The target is a STAS-like domain-containing protein from Oxalobacteraceae.

Target sequence: MMISIFNVDINDVAAELTTRPVGAQARFRLLSFLQEHESIEIDFHNKSLTPSFADECIGQLAAHIGLSDFKSRVRMVNLNDASRPLIKHVILTRCSAAKH

Starting nanobody, numbered sequentially along the chain: QVQLVETGGGLVQPGGSLRLSCTASGFKFEVATMNWVRQAPGKGLEWLSGIDALWDEISYADSVKGRFTISRDNAKNTLYLQMNSLQPDDTAVYFCARANFHVDTPDPDDFDYWGQGTQVTVSS

In silico complex, binder last:
Amino acid sequence: MMISIFNVDINDVAAELTTRPVGAQARFRLLSFLQEHESIEIDFHNKSLTPSFADECIGQLAAHIGLSDFKSRVRMVNLNDASRPLIKHVILTRCSAAKH
Amino acid sequence: QVQLVETGGGLVQPGGSLRLSCTASGFKFEVATMNWVRQAPGKGLEWLSGIDALWDEISYADSVKGRFTISRDNAKNTLYLQMNSLQPDDTAVYFCARANFHVDTPDPDDFDYWGQGTQVTVSS
């Protein structure tokens, strides 16, 4: 059985990784990819994310689809050392607060 | 009504093993960072180990590294602590606790819910 993985360059969905409006637009693009593919892999190219962008784009995505689906369907690669704990924090904080 | 209930404590001889369980209810166990903490007689709380929900990253206090193993089973809402090579200094009440948010070396002041504890006594 072949798993369908769609590779996403973060730069194709977000011009800058800094603000909530850009983060929200990126989240909606990622959601549309998840409607068309079983899994996505997001390449962050070792770029830094602000807390606002990380929360709006990734934290809210995880809360929307639920942590179980997020873990199985979304892979993130090339997160730099500063971004990895930030991403973990926003995902778990949002999923802990979500009503799923 | 968040509840954490520890089981599996008891009396063991030095060098022995015990497996503790913590059954959770009243919250989304699968998204929680869970921890084990102990309190020896007349002493303060000592954090032992934690496991996060996202990547199942595990951390241990130096005092138990190599002897204790934390694990979780989200289908059973249960946290485990396998304790090997037990020594008299491991005698304590053992608690499971939920963190408010993920931390790698959590301060017990950050834990919002605690079980009642289970007694472990290591004595010859």

All structures and binding effects described here are computed, not measured.

The first variant carries Ala53→Gln in the nanobody's CDR2, where the alanine backbone hydrogen-bonds to target Lys71. The replacement is expected to weaken the complex, so the starting design remains the baseline. The variant cannot be placed reliably on the target. A backbone bond needs no particular side chain, which suggests that the difficulty is finding room for glutamine.

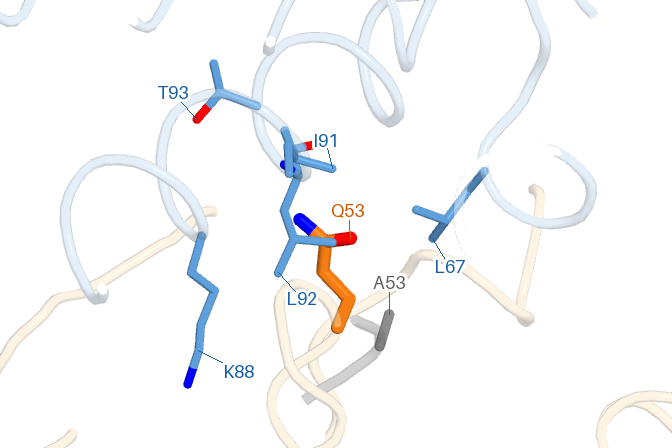
Ala53→Gln, laid onto the baseline pose near target Leu67, Ile91 and Leu92, with the old side chain gray, the new one orange and target residues blue. Here and below, any dashes link polar atoms that lie close in one sampled model; the text goes by what most predictions agree on, which may be fewer bonds.

Next come Lys28→Gln, Val31→Tyr and Leu54→Ile. Lys28 hydrogen-bonds to the target backbone at Ala98 and His100, Val31 rests against target Leu67, Cys95 and Ser96, and Leu54 sits among target Phe70, Lys88, Ile91 and Leu92. This variant's affinity is estimated to be lower than the baseline's. No dependable complex emerges. Tyrosine's bulk or isoleucine's branching may fit poorly, but the effects cannot be separated.

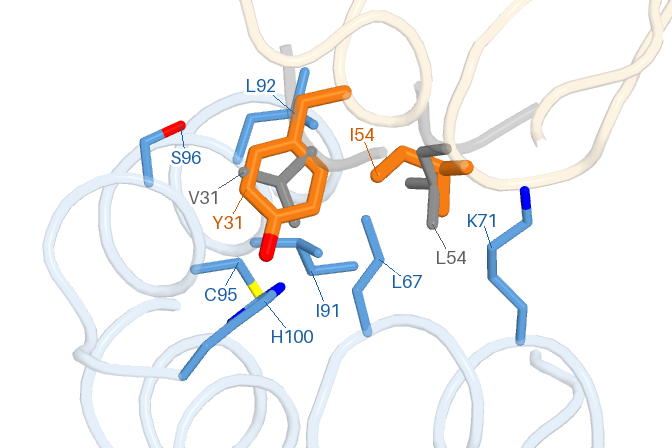
Leu54→Ile and Val31→Tyr, with target Leu67, Ile91, Leu92 and Cys95.

Glu30→Asp shortens a CDR1 side chain that only grazes target Leu67. In its presence, predicted binding appears essentially unaffected, and the baseline stays. Aspartate grazes the same leucine, probably changing little because the charge is preserved and the contact is marginal.

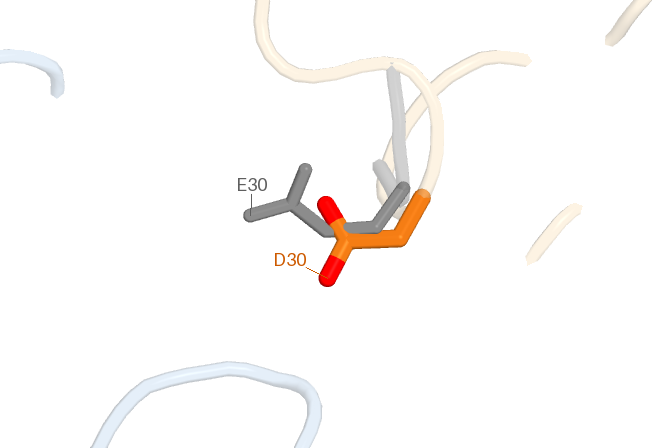
Glu30→Asp, with no target residue close enough to be drawn.

Glu30→Asp returns alongside Val31→Glu and Glu57→Asp. Glu30 and Val31 lie by target Leu67, the valine also meeting Cys95 and Ser96, while Glu57 in CDR2 forms salt bridges with target Arg84 and Lys88. The model says the combination greatly strengthens the interface, and it becomes the baseline.

The pose shifts. Asp30 now hydrogen-bonds to target Ser68 and, through its backbone, to Lys71. Glu31 lies against target Leu67 and Ser68, bonds to the serine's side chain and backbone, and forms a salt bridge with Lys99. Asp57 keeps the bridges that glutamate made. An acid at position 31 plausibly exploits polar groups that valine cannot, although no variant isolates that replacement.

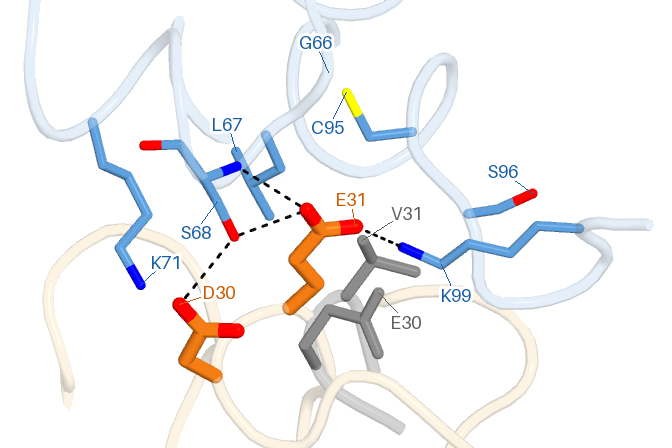
Val31→Glu and Glu30→Asp, with target Leu67, Ser68, Lys71 and Lys99.

Leu54→Trp is combined with Arg98→Ile and His102→Tyr in CDR3. Leu54 occupies the target's Phe70, Ile91 and Leu92 patch, Arg98 contacts target Ala97, and His102 leans on target Leu92. These replacements are expected to weaken the complex severely. The binding geometry is uncertain, but tryptophan may be too large for the space that leucine fills between the target's helices.

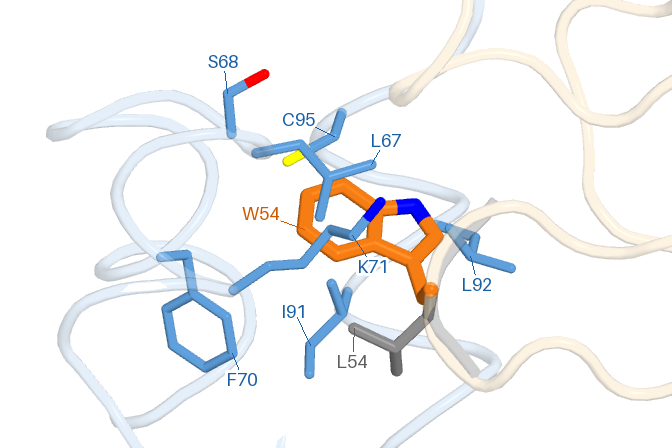
Leu54→Trp, laid onto the baseline pose among target Phe70, Lys71, Ile91 and Leu92.

Another variant joins Leu54→Phe, at the same hydrophobic patch, with Asn100→Asp and Asp112→Ile in CDR3. Asn100 skims target Ser96, Ala97 and Ala98, and Asp112 has no lasting contact. Affinity is estimated to be lower than the baseline's. The nanobody docks differently, with Phe54 against target Met76, Leu79, Arg84 and Lys88, and Asp100 forming a salt bridge and a backbone hydrogen bond with target Arg75. These new contacts apparently do not make up for leaving the earlier arrangement.

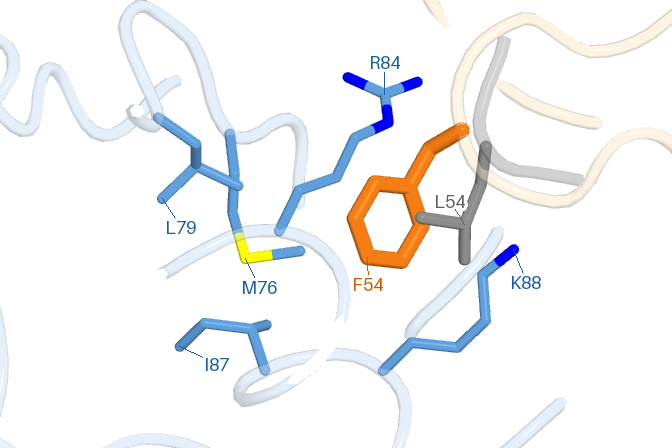
Leu54→Phe, with the earlier nanobody laid onto the new pose near target Met76, Leu79, Arg84 and Lys88.

Ala53→Tyr, Trp55→Asp and Arg98→Val follow. Ala53 bonds to target Lys71, Trp55 in CDR2 covers target Leu79, Arg84, Ile87 and Lys88, and Arg98 meets target Ala97. With these replacements, predicted binding appears greatly diminished. The model settles on no trustworthy arrangement. Aspartate cannot supply tryptophan's broad nonpolar face, and tyrosine may crowd position 53, so either could contribute.

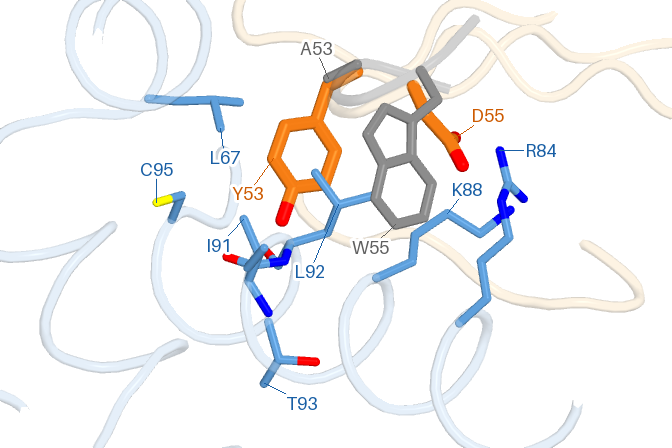
Trp55→Asp and Ala53→Tyr, laid onto the baseline pose near target Arg84, Lys88, Ile91 and Leu92.

Glu31→Ser, Leu54→Asp and Phe101→Asp alter, respectively, the partner of target Ser68 and Lys99, the leucine on the hydrophobic patch, and a CDR3 residue that brushes target Ser96. The model says they sharply weaken the interface. New contacts cannot be assigned. Burying a charge among nonpolar side chains is probably costly, and serine cannot form glutamate's salt bridge.

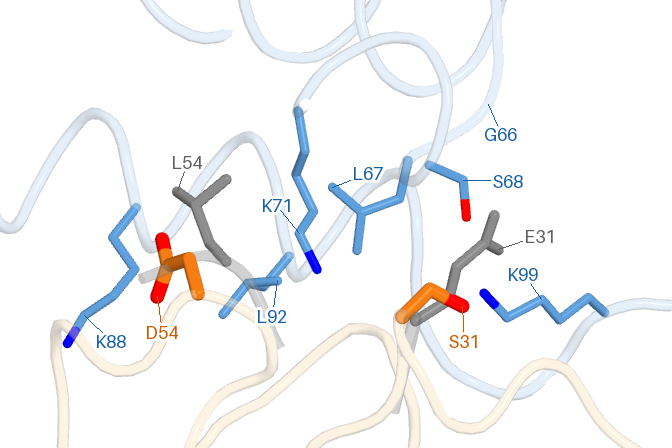
Leu54→Asp and Glu31→Ser, laid onto the baseline pose near target Ser68, Lys88, Leu92 and Lys99.

Ala53→Gln is now combined with Trp55→Gly and Asn100→Leu. The original residues bond to target Lys71, cover the target surface around Ile87, and skim target Ser96 to Ala98, respectively. The set is expected to weaken the complex greatly. Its placement is unresolved, but glycine removes the whole aromatic side chain and may loosen CDR2, adding to any crowding by glutamine.

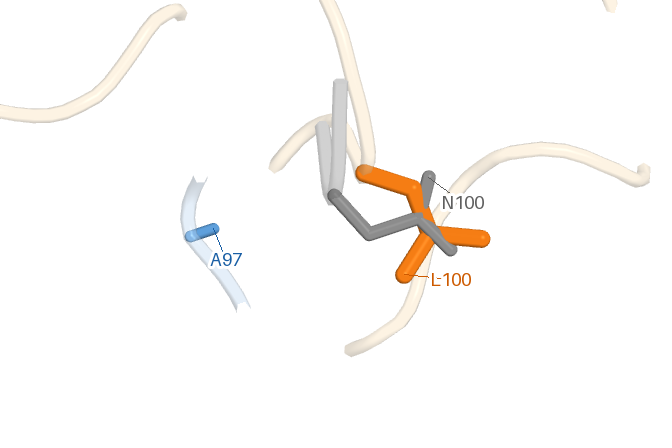
Asn100→Leu, laid onto the baseline pose beside target Ala97.

Leu54→Gln, Asn100→Trp and Phe101→Thr change the leucine facing target Phe70 and Ile91, along with CDR3 residues in light contact with target Ser96. This variant's affinity is estimated to be far below the baseline's. No reliable structure shows why. Glutamine's polar amide may suit the hydrophobic patch poorly, though the CDR3 replacements could also matter.

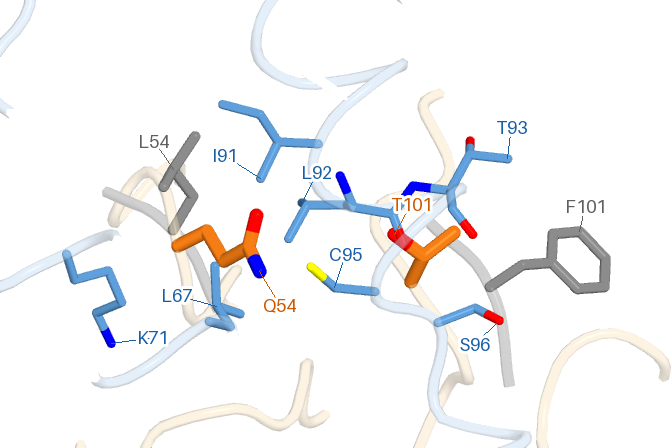
Leu54→Gln and Phe101→Thr, laid onto the baseline pose near target Ile91, Leu92 and Ser96.

His102→Leu, on its own, replaces the ring resting against target Leu92. In its presence, modelled binding appears diminished. Leu102 touches target Lys88 as well as Leu92, and the nanobody's Glu31 gains a backbone hydrogen bond to target Lys99. These added contacts do not explain the decline.

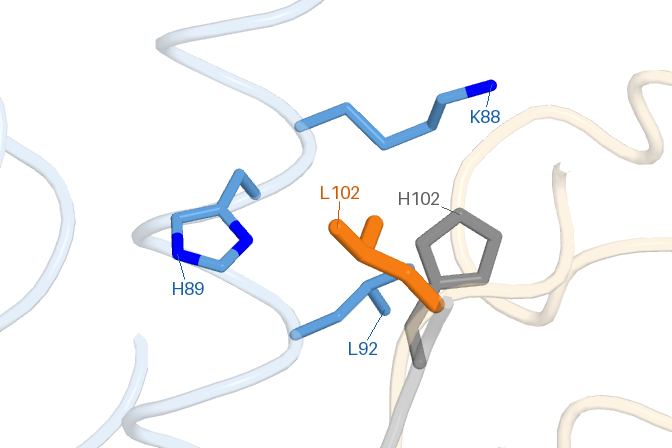
His102→Leu, with target Lys88, His89 and Leu92.

Ala53→Gln is tested alone on the present baseline, where the alanine backbone still bonds to target Lys71. The model says it weakens the interface substantially. The pose shifts, and Gln53 loses that bond and merely brushes target Arg84. Leu54 parts from target Phe70 and Leu92, and His102 also leaves Leu92. The likely reading is that a larger side chain here pushes neighboring residues off their contacts.

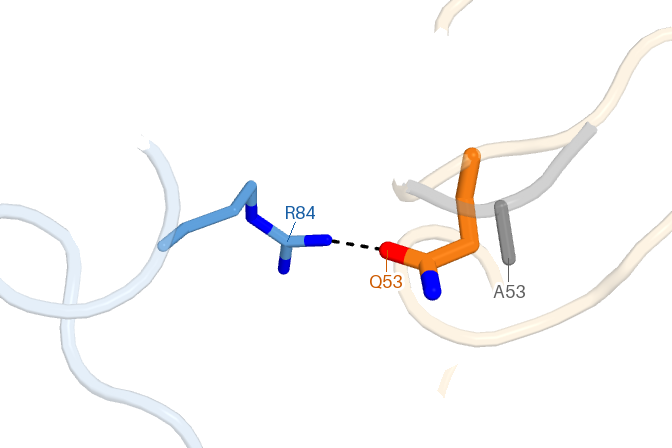
Ala53→Gln, with the earlier nanobody laid onto the new pose beside target Arg84.

Leu54→Phe, Asp57→Tyr and Phe101→Trp come together. Leu54 fills the hydrophobic patch, Asp57 pairs with target Arg84 and Lys88, and Phe101 grazes target Ser96. The combination is expected to leave the complex much weaker. The nanobody has no well-defined position. Tyrosine gives up the charge that matches those basic residues, and phenylalanine may fit leucine's site poorly.

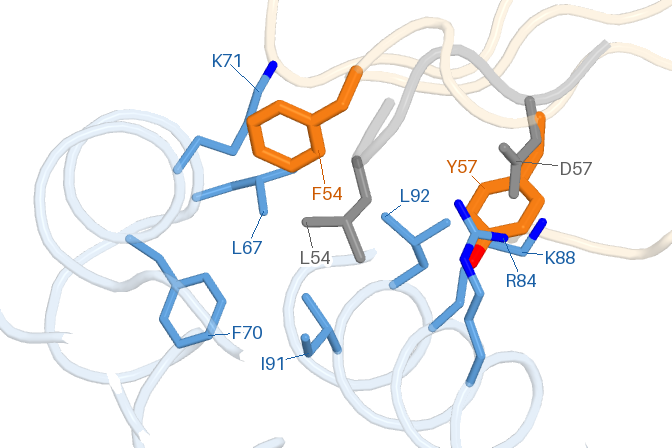
Leu54→Phe and Asp57→Tyr, laid onto the baseline pose near target Phe70, Arg84, Lys88 and Ile91.

Asp30→Arg, Glu31→Thr and Ala53→Phe replace residues that between them hold target Ser68, Lys71 and Lys99. Affinity is estimated to be much lower than the baseline's. The resulting contacts are uncertain. Exchanging CDR1 acids for a positive and a neutral residue probably works against the nearby target lysines, while phenylalanine adds bulk at position 53.

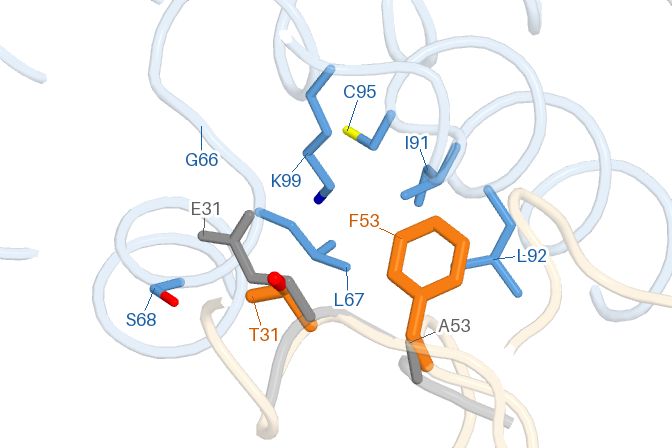
Glu31→Thr and Ala53→Phe, laid onto the baseline pose near target Leu67, Ser68, Leu92 and Lys99.

The next variant carries Glu31→Leu, Asp52→Trp and His102→Leu. Glu31 bonds to target Ser68 and Lys99, Asp52 in CDR2 forms a salt bridge with target Lys88, and His102 meets target Leu92. With all three replaced, computed binding appears strongly diminished. No convincing docking is found. His102→Leu is already unfavorable alone, and losing the acids plausibly deepens the loss.

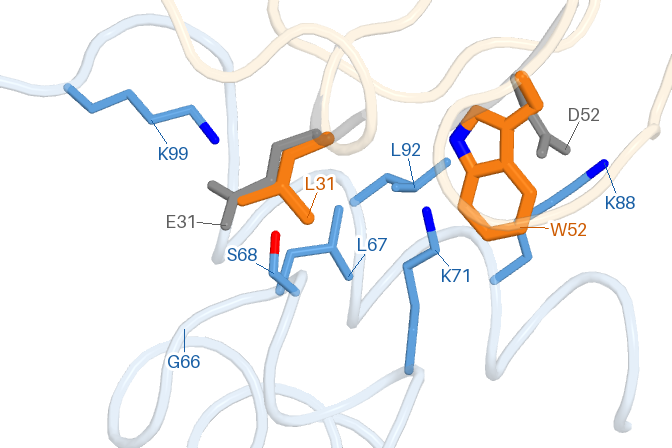
Glu31→Leu and Asp52→Trp, laid onto the baseline pose near target Ser68, Lys88 and Lys99.

Ala53→Asn, Asp57→Glu and His102→Asp act on the partners of target Lys71, of Arg84 and Lys88, and of Leu92, respectively. The model says they greatly weaken the interface, and it cannot position the variant with confidence. Glutamate at 57 forms the same salt bridges in the starting design, so suspicion falls more on enlarging position 53 or putting a charge beside target Leu92.

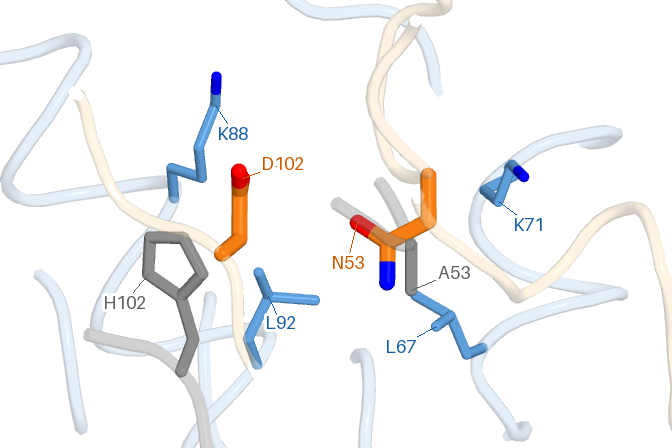
Ala53→Asn and His102→Asp, with target Leu67, Lys71, Lys88 and Leu92.

Asp112→Ile alone changes a CDR3 residue with no persistent target contact. It is expected to strengthen the complex, and this variant becomes the baseline. Ile112 makes no steady contact either, but His102 gains a backbone hydrogen bond to target Ser96, and the nanobody's Asp104 bonds to target His89. The effect is probably indirect, through the shape of CDR3. In the earlier combination, Leu54→Phe and Asn100→Asp may have masked it.

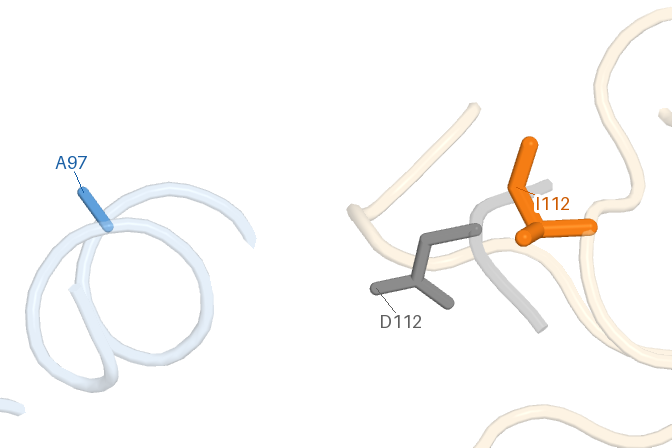
Asp112→Ile, with target Ala97.

His102→Tyr, Thr105→Gly and Phe111→Leu all lie in CDR3. His102 touches target Leu92 and bonds to Ser96, while the other two have no regular target partner. This variant's affinity is estimated to be lower than the baseline's. Tyr102 lies against target His89 and Leu92, but the bond to Ser96 disappears, as does the one from Asp104 to target His89. The larger ring may displace Asp104, or the other replacements may reshape the loop.

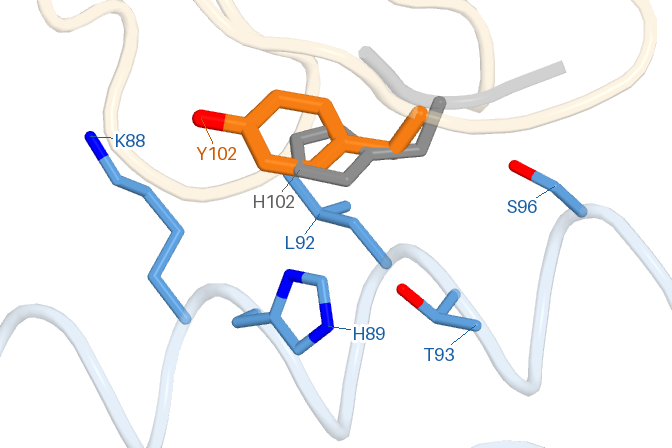
His102→Tyr, with target His89, Leu92 and Ser96.

The best design overall carries Glu30→Asp, Val31→Glu, Glu57→Asp and Asp112→Ile. It is predicted to bind far better than the starting nanobody, with moderate confidence in the modelled interface.

Final sequence: QVQLVETGGGLVQPGGSLRLSCTASGFKFDEATMNWVRQAPGKGLEWLSGIDALWDDISYADSVKGRFTISRDNAKNTLYLQMNSLQPDDTAVYFCARANFHVDTPDPDDFIYWGQGTQVTVSS

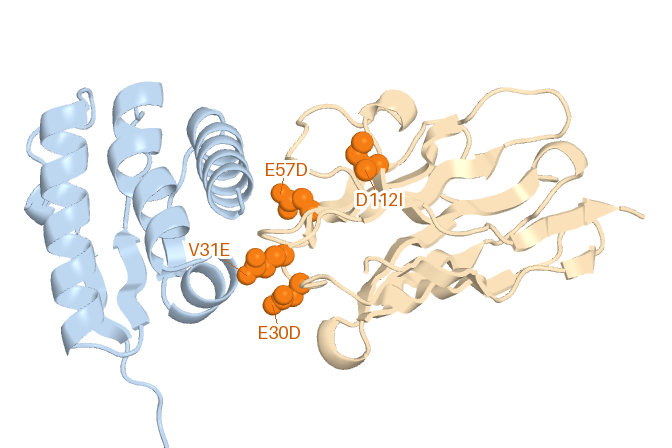
The whole final complex, with the target pale blue, the nanobody pale orange and side chains that differ from the start as orange spheres.

The predictions favor a compact hydrophobic center in CDR2 with acidic residues around it. Position 53 does best as a small alanine, its backbone bonded to target Lys71. Leu54 fits against target Phe70, Lys88, Ile91 and Leu92, and Trp55 spreads over target Leu79, Arg84, Ile87 and Lys88. Every variant that alters these three positions fares worse, although only position 53 is tested alone.

Around that center, the predictions favor Asp52 facing target Lys88, Asp57 facing target Arg84 and Lys88, and Asp30 and Glu31 hydrogen-bonding to target Ser68. The salt bridge from Glu31 to target Lys99 is absent from the final model, so the serine bonds look like the steadier feature. In CDR3, they favor His102 against target Leu92 and Ser96, Asp104 within reach of target His89, and isoleucine at 112, which seems to help without a direct contact.

The same predictions argue against enlarging position 53, making position 54 aromatic or polar, stripping the ring from position 55, removing the interface acids, or exchanging His102 for leucine, tyrosine or aspartate. Most of these cautions rest on combined replacements, so they are firmest for Ala53→Gln and His102→Leu.